Scientist: The site on the bacterial mRNA interferase MqsR mixes acidic and basic side chains with exposed backbone and nonpolar patches. How does an antibody Fv match such a varied surface?

The target sequence is MEKRTPHCKLTMVKTLVEAGKVRTTHAARGGANELGFAFSDMLDVVMALTSADFYKSMTTHADHTVWQDVYRPSTQAGDVYLKLTVIDDVLIVSFKEL

The starting Fv is VH: QVQLVQSGAEVKKPGASVKVSCKASGYTSTAYIDHWVRQAPGQGLEWMGRIHFHKGKTKYAPRLQDRVTMTRDTSTSTVYMELSSLRSEDTAVYYCARYVQIRGLLMMVWGQGTTVTVSS VL: DVVMTQSPLSLPVTLGQPASISCKSSQSLLHDGRQNKLNWFQQRPGQSPRRLIYKAHILASGVPDRFSGSGSGTDFTLKISRVEAEDVGVYYCMQDLQFPYTFGQGTRLEIK

This is the structural model for those sequences.
Amino acid sequence: MEKRTPHCKLTMVKTLVEAGKVRTTHAARGGANELGFAFSDMLDVVMALTSADFYKSMTTHADHTVWQDVYRPSTQAGDVYLKLTVIDDVLIVSFKEL
Amino acid sequence: QVQLVQSGAEVKKPGASVKVSCKASGYTSTAYIDHWVRQAPGQGLEWMGRIHFHKGKTKYAPRLQDRVTMTRDTSTSTVYMELSSLRSEDTAVYYCARYVQIRGLLMMVWGQGTTVTVSS
Amino acid sequence: DVVMTQSPLSLPVTLGQPASISCKSSQSLLHDGRQNKLNWFQQRPGQSPRRLIYKAHILASGVPDRFSGSGSGTDFTLKISRVEAEDVGVYYCMQDLQFPYTFGQGTRLEIK
Repeated sequence: MEKRTPHCKLTMVKTLVEAGKVRTTHAARGGANELGFAFSDMLDVVMALTSADFYKSMTTHADHTVWQDVYRPSTQAGDVYLKLTVIDDVLIVSFKEL
Repeated sequence: QVQLVQSGAEVKKPGASVKVSCKASGYTSTAYIDHWVRQAPGQGLEWMGRIHFHKGKTKYAPRLQDRVTMTRDTSTSTVYMELSSLRSEDTAVYYCARYVQIRGLLMMVWGQGTTVTVSS
Repeated sequence: DVVMTQSPLSLPVTLGQPASISCKSSQSLLHDGRQNKLNWFQQRPGQSPRRLIYKAHILASGVPDRFSGSGSGTDFTLKISRVEAEDVGVYYCMQDLQFPYTFGQGTRLEIK
């Protein structure tokens, strides 16, 4: 399922990131590394997100109640496809060249 | 603060090549894209191409792709733009520009420009 | 190539008055129905360009909020709510939707 509104408030996402409650999948970290981004750079990108960067929200195949928000921000290394969700903390699910 | 410093002015004859360098000071990340833009005297801006520093991947304007080459040196964090088979219409100021992220803000930083004069 | 057409090409304004610059593209700059890939640049006399606006509406860091961008698709506008002496220069729109990136012809803003 997909929707055109964020599932998680961006302010909540940023609050969790500032509190250090953030992690990445292996795939997200690998995609960031291919672009030259360190982990701290990935967090800076999340902290710079605005509502204008939002693209869509979508459910996982494994659980139709779990929503993931997709953003397409401009970064110093070009436009990025950034997918995240909030469980207990922020999980950066995807981070790759758009 | 980030500054882009370009190599100095060049005077060239038609048919020669020019290689302009662009290096950031105060910035250590490799996650950036450098753009090259030129401006002939009294004219507007023309995008020439870009290079992704970390990947080395380039895109060039089709009008210039036979004559332009962009490279980078990862050991010195320097980007180069080379234009070959120079003509008088290549007389211009050549700028490098890149995006940097500082304290959560995406900024575009421009070099000071390099004047290339092609004359016989 | 995407052609970017600016109007006016010369814009004399009185200090403290608003200014408006139009930019039209030969094709839509709206990416995936969400983001317009349209930028505005300012070049003051004798200086390098600087970016004012990106994604049509987003003010770049350090740019005064008297600058704003509007529009979508093919029609875009840069506005200065109250022109100051430091705003003299040439303004360019640029599309970054597809290669090659292309600029408008420029609009020269002058104080009359």

Colleague: We can compare variants step by step. Every structure and binding outcome here is computed, and nothing is measured. HC and LC mark the binder's heavy and light chains, and residues without a chain label are the target's. Numbering runs sequentially along each chain.

Scientist: How does LC R34L alter the interaction?

Colleague: The predicted interaction is essentially unaltered, so the starting design stays. In CDR-L1, LC R34 lies against Y55 and R4 and hydrogen-bonds to the F54 backbone, with its positive charge close to that of R4. Leucine keeps only the Y55 contact. Relief from repulsion may offset the lost contacts.

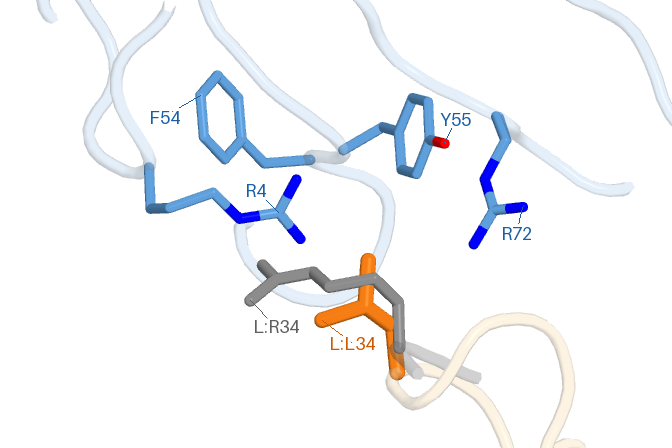
LC R34L is shown with the old side chain gray, the new one orange, and target residues R4, F54, Y55 and R72 blue. In every panel, a dashed line is a polar contact in that particular model; the description keeps to bonds found in a majority of the models.

Scientist: Is LC R34F affinity-enhancing, affinity-reducing or affinity-neutral?

Colleague: It is predicted to be affinity-enhancing, and gives the best design so far. Phenylalanine also removes the charge near R4, but rests against F54, Y55 and R72. Since leucine brings no gain, the broad aromatic face probably matters. Elsewhere, HC R50 takes over the E97 salt bridge from HC K55, while the HC I33 backbone bond to Q76 and the LC K55 salt bridge to D53 disappear.

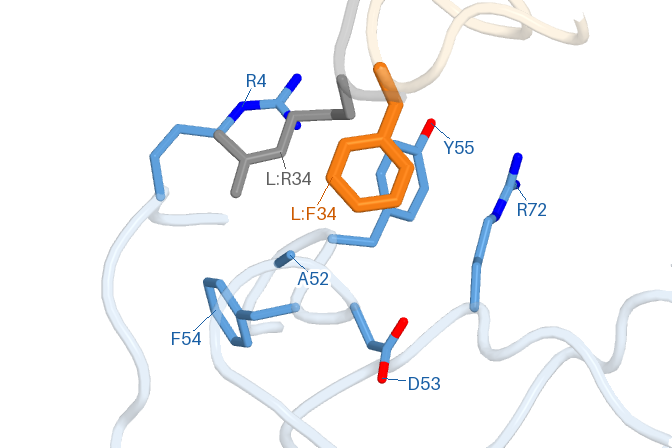
LC R34F is shown with target residues R4, F54, Y55 and R72.

Scientist: Building on that, is HC R50K/LC D32S worth synthesizing for tighter binding?

Colleague: No, it is predicted to bind worse, and is set aside. In CDR-H2, HC R50 pairs with E97, whereas lysine finds no lasting partner, although HC K55 picks up E97. In CDR-L1, LC D32 trades its packing and salt bridge with R72 for a serine hydrogen bond. Lost charge pairing is a plausible cause, but the mutations' effects cannot be separated.

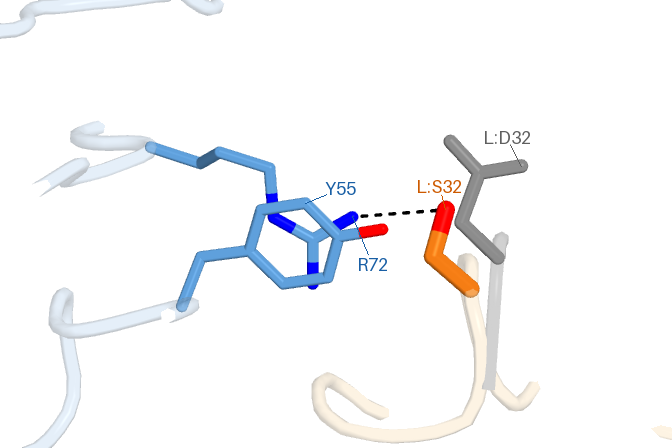
LC D32S is shown with target residues Y55 and R72.

Scientist: Tell me whether HC Q101T affects binding.

Colleague: It doesn't appear to in the predictions, so glutamine stays. HC Q101, in CDR-H3, only grazes D44, A48 and Q76. Threonine forms a hydrogen bond to Q76, which may be worth little more than the bonds to water it replaces.

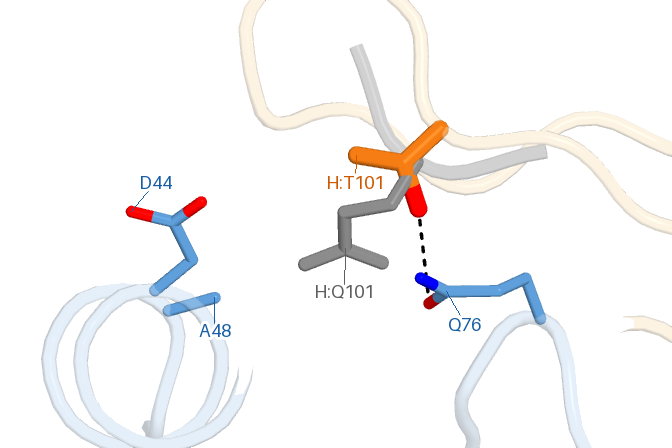
HC Q101T is shown with target residues D44, A48 and Q76.

Scientist: Does HC L106Y/LC D32T leave binding unchanged?

Colleague: No, predicted binding goes down, and neither mutation is kept. HC L106, in CDR-H3, lies along S74, T75 and Q76, and tyrosine loses the Q76 contact. Threonine at LC 32 reduces the R72 salt bridge to a hydrogen bond, and LC F34 slips off F54. Both variants lacking this aspartate fare worse, which suggests its charge matters, though each carries a second mutation.

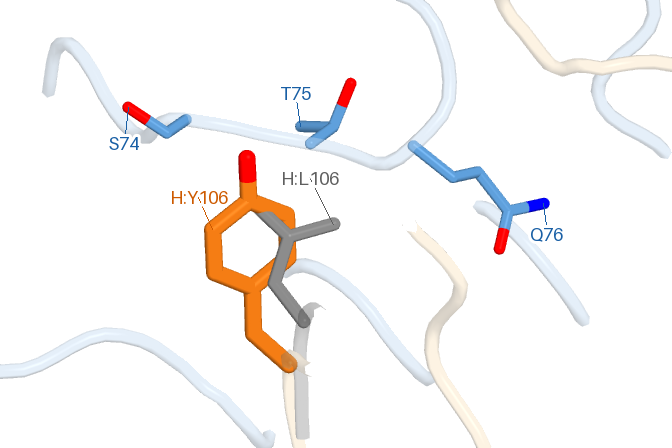
HC L106Y is shown with target residues S74, T75 and Q76.

Scientist: What does HC I33W/LC K55S do to the interaction?

Colleague: The predicted interaction is greatly diminished, and the pair is dropped. Beforehand, HC I33 in CDR-H1 sits against A77, and LC K55 in CDR-L2 hydrogen-bonds to S74 and the R72 backbone. The variant cannot be placed reliably on the target, so its contacts are unknown. Tryptophan may be too bulky, serine too short, or both.

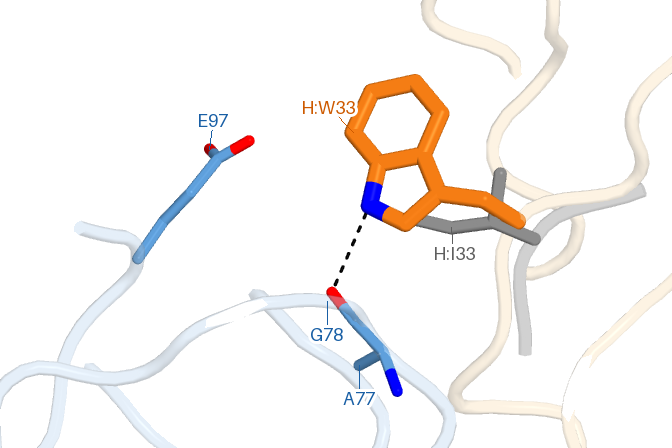
HC I33W is shown with target residues A77, G78 and E97.

Scientist: How would you categorise HC L106I?

Colleague: As affinity-neutral in the predictions, so leucine remains. Isoleucine branches closer to the backbone and touches T75 without S74 or Q76. The HC I33 backbone bond to Q76 returns and HC H52 bonds to E97, perhaps compensating.

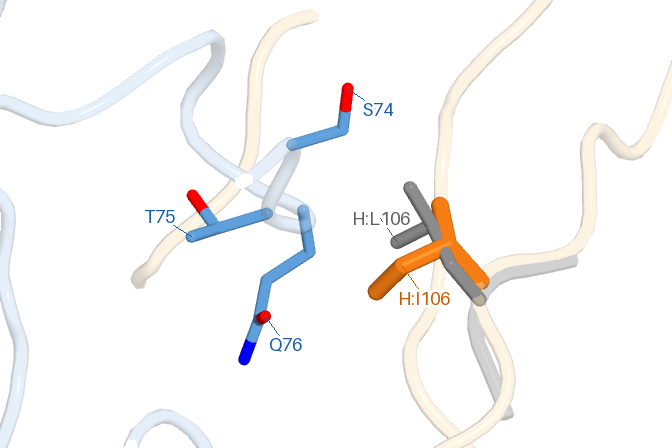
HC L106I is shown with target residues S74, T75 and Q76.

Scientist: Is LC Y54F worth making if I want tighter binding?

Colleague: Probably not; predicted binding looks unchanged, and tyrosine is retained. This framework residue only brushes S74 with or without its hydroxyl, so that group seems to contribute little here.

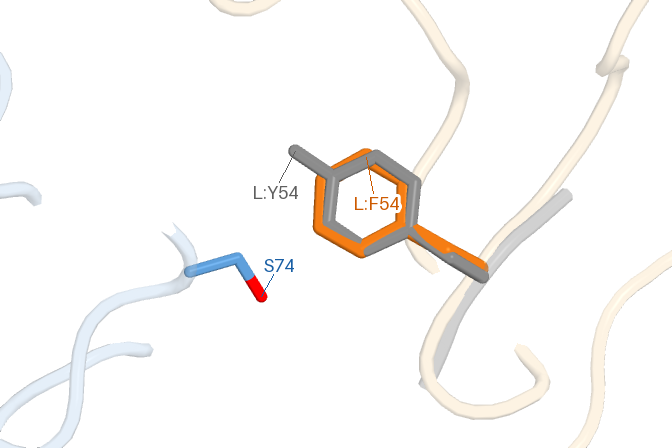
LC Y54F is shown with target residue S74.

Scientist: Does LC F34Y affect how the Fv binds?

Colleague: It seems to: modelled binding weakens, so phenylalanine stays. Tyrosine still lies against F54 and Y55 and adds hydrogen bonds to the A52 and F54 backbones, but its ring loses contact with R72. Those bonds may not repay the lost packing and the cost of stripping water from the hydroxyl.

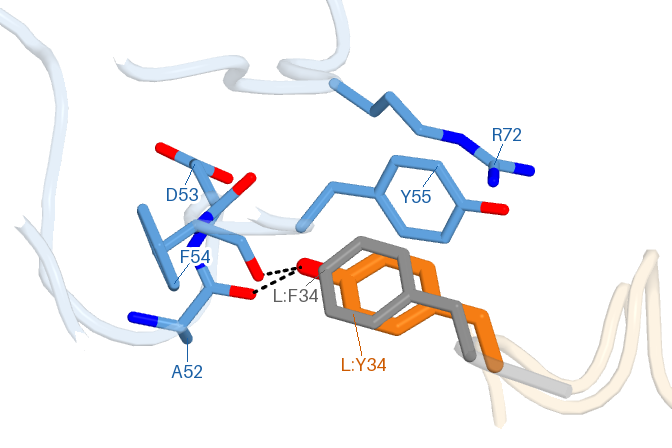
LC F34Y is shown with target residues A52, F54, Y55 and R72.

Scientist: Is binding unchanged by HC Y99N/HC L106D?

Colleague: Yes, it is predicted to be about the same, and the pair is not adopted. In CDR-H3, asparagine at HC 99 touches Q76 as tyrosine does, while aspartate at HC 106 gives up leucine's hold on S74, T75 and Q76. HC A31, HC Y32 and HC I33 gain contacts with Q76, which may balance that loss and the loss of the HC R50 salt bridge to E97.

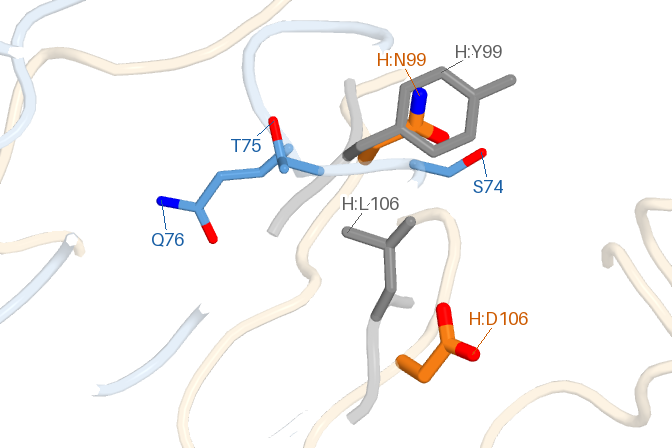
HC Y99N/HC L106D is shown with target residues S74, T75 and Q76.

Scientist: State how LC F34N alters the interaction.

Colleague: The computed interaction is diminished, so LC F34 is kept. Asparagine touches Y55 and hydrogen-bonds to R72, but lacks the ring's packing against F54 and R72. Arginine, leucine, tyrosine and asparagine all fail to span F54, Y55 and R72 together, which may be why phenylalanine leads.

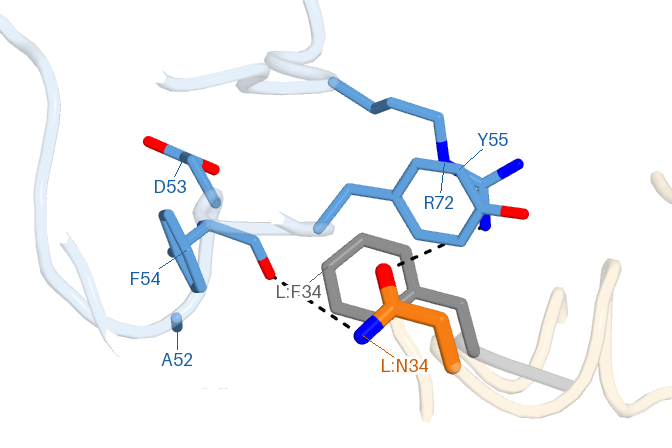
LC F34N is shown with target residues F54, Y55 and R72.

Scientist: Which affinity category does HC H54S fall into?

Colleague: It is predicted to be neutral, and histidine stays. In CDR-H2, HC H54 hydrogen-bonds to the N33 backbone and rests on L35 and G36, whereas serine scarcely reaches G36. The contacts don't explain why that loss costs so little.

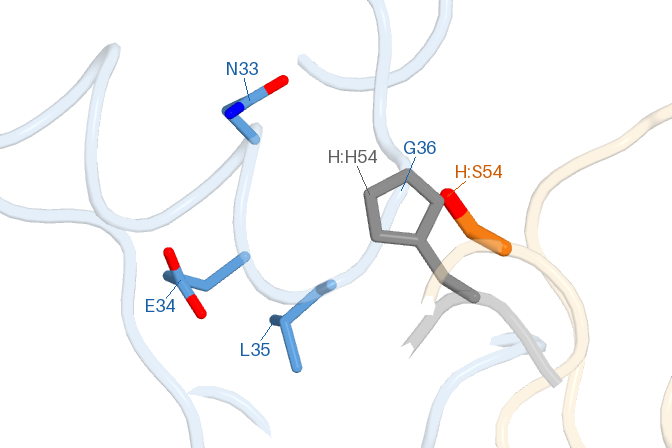
HC H54S is shown with target residues N33, L35 and G36.

Scientist: Would HC H52I be worth synthesizing?

Colleague: Probably not; binding is expected to stay about level, so it is not carried forward. At this CDR-H2 position, histidine and isoleucine both lean on L35. Nearby, HC Y32 replaces HC A31 against G36 and F37, which looks like an exchange of contacts with no net benefit.

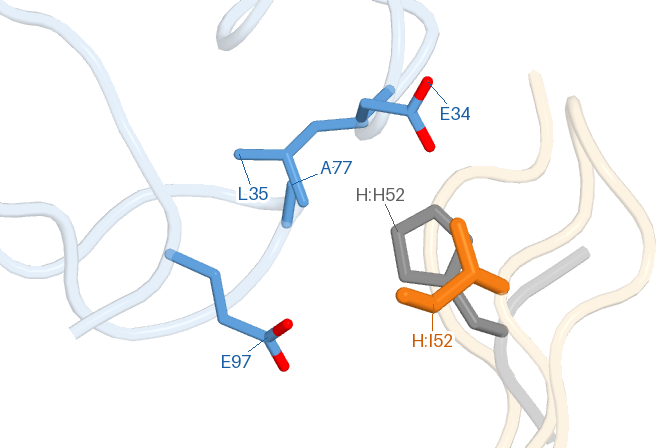
HC H52I is shown with target residues E34, L35, A77 and E97.

Scientist: Tell me whether HC H52R affects binding.

Colleague: It seems to: predicted binding improves, making this the best design so far. Arginine leaves L35 to form a salt bridge with E97 and a hydrogen bond to the A77 backbone. HC R50 loses its own bridge to E97, so the advantage may lie in a long, charged side chain engaging the acid and the backbone at once.

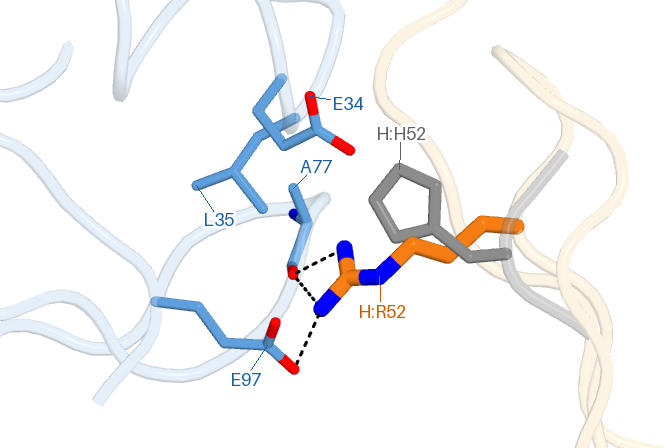
HC H52R is shown with target residues E34, L35, A77 and E97.

Scientist: With HC R52 in place, does HC L106I leave binding unchanged?

Colleague: Yes, computed binding is essentially unchanged, and leucine again stays. Here leucine touches S74 and T75, and isoleucine only T75. Its contact with S74 appears dispensable.

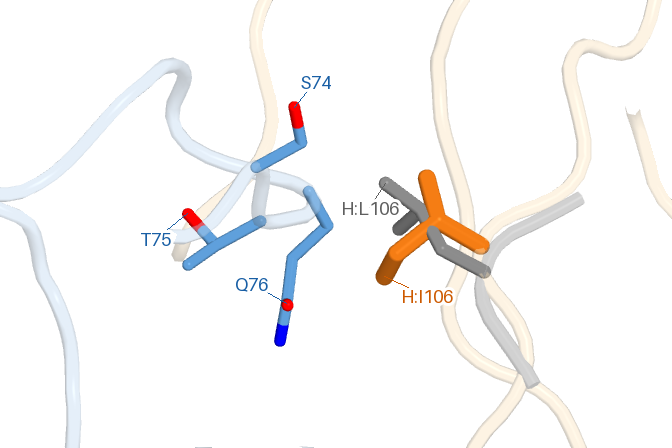
HC L106I is shown with target residues S74, T75 and Q76.

Scientist: How does HC T30Y change the interaction?

Colleague: It leaves the modelled interaction much as it is, and is not kept. HC T30, in CDR-H1, skims G36, and the larger tyrosine only skims L35 and G36, suggesting a peripheral position. A new backbone bond between HC A31 and A77 brings no evident benefit.

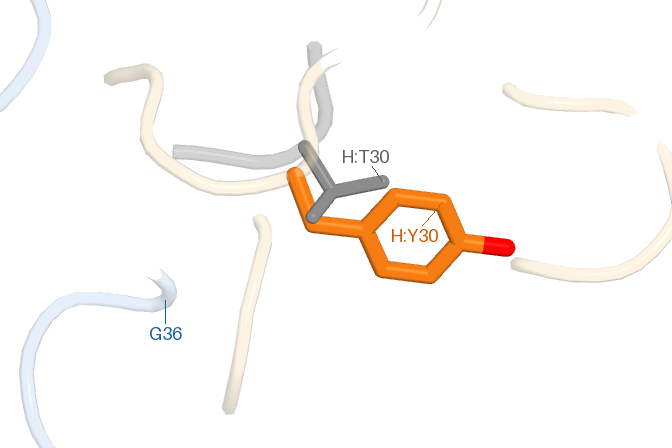
HC T30Y is shown with target residue G36.

Scientist: How would you categorise HC Y99N/HC Q101I?

Colleague: As affinity-enhancing in the predictions, and both mutations are carried forward. Asparagine at HC 99 exchanges tyrosine's packing against Q76 for glancing contact with T75 and Q76. Isoleucine at HC 101 settles against D44, V45, A48 and Q76, a patch that glutamine hardly engages. LC K55 also gains a salt bridge to D79 and LC I58 meets A52, while LC H31 leaves L98. The nonpolar packing is a plausible cause, but neither mutation is tested alone.

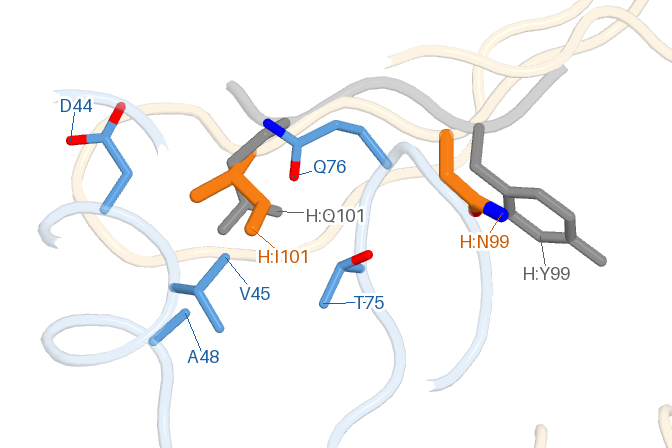
HC Y99N/HC Q101I is shown with target residues D44, V45, A48, T75 and Q76.

Scientist: Which design comes out best overall?

Colleague: The one carrying LC R34F/HC H52R/HC Y99N/HC Q101I. It is predicted to bind far better than the start, with a confidently modelled interface.

Its sequence is VH: QVQLVQSGAEVKKPGASVKVSCKASGYTSTAYIDHWVRQAPGQGLEWMGRIRFHKGKTKYAPRLQDRVTMTRDTSTSTVYMELSSLRSEDTAVYYCARNVIIRGLLMMVWGQGTTVTVSS VL: DVVMTQSPLSLPVTLGQPASISCKSSQSLLHDGFQNKLNWFQQRPGQSPRRLIYKAHILASGVPDRFSGSGSGTDFTLKISRVEAEDVGVYYCMQDLQFPYTFGQGTRLEIK

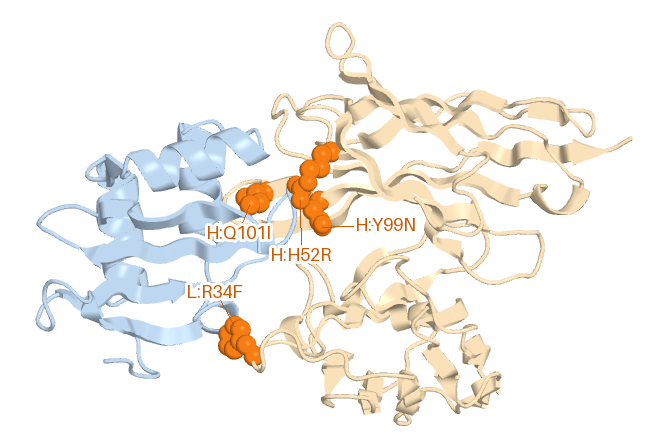
The whole final complex is shown with the target pale blue, the binder pale orange, and side chains that differ from the start as orange spheres.

Scientist: What does this target want from a binder?

Colleague: The predictions favor phenylalanine at LC 34, spanning F54, Y55 and R72, and arginine at HC 52, reaching E97 and the A77 backbone. They also favor isoleucine at HC 101 against the helix bearing V45 and A48, together with asparagine at HC 99. Less directly, paired mutations support keeping an acid at LC 32 for R72, isoleucine at HC 33 against A77, and lysine at LC 55 for R72, S74 and D79.

HC 30, HC 54 and LC 54 tolerate the mutations tried without predicted gain, as HC 106 does isoleucine. The predictions argue against tyrosine or asparagine at LC 34, against combining a bulky HC 33 with a short LC 55, and against giving up broad packing or a salt bridge merely to gain a hydrogen bond.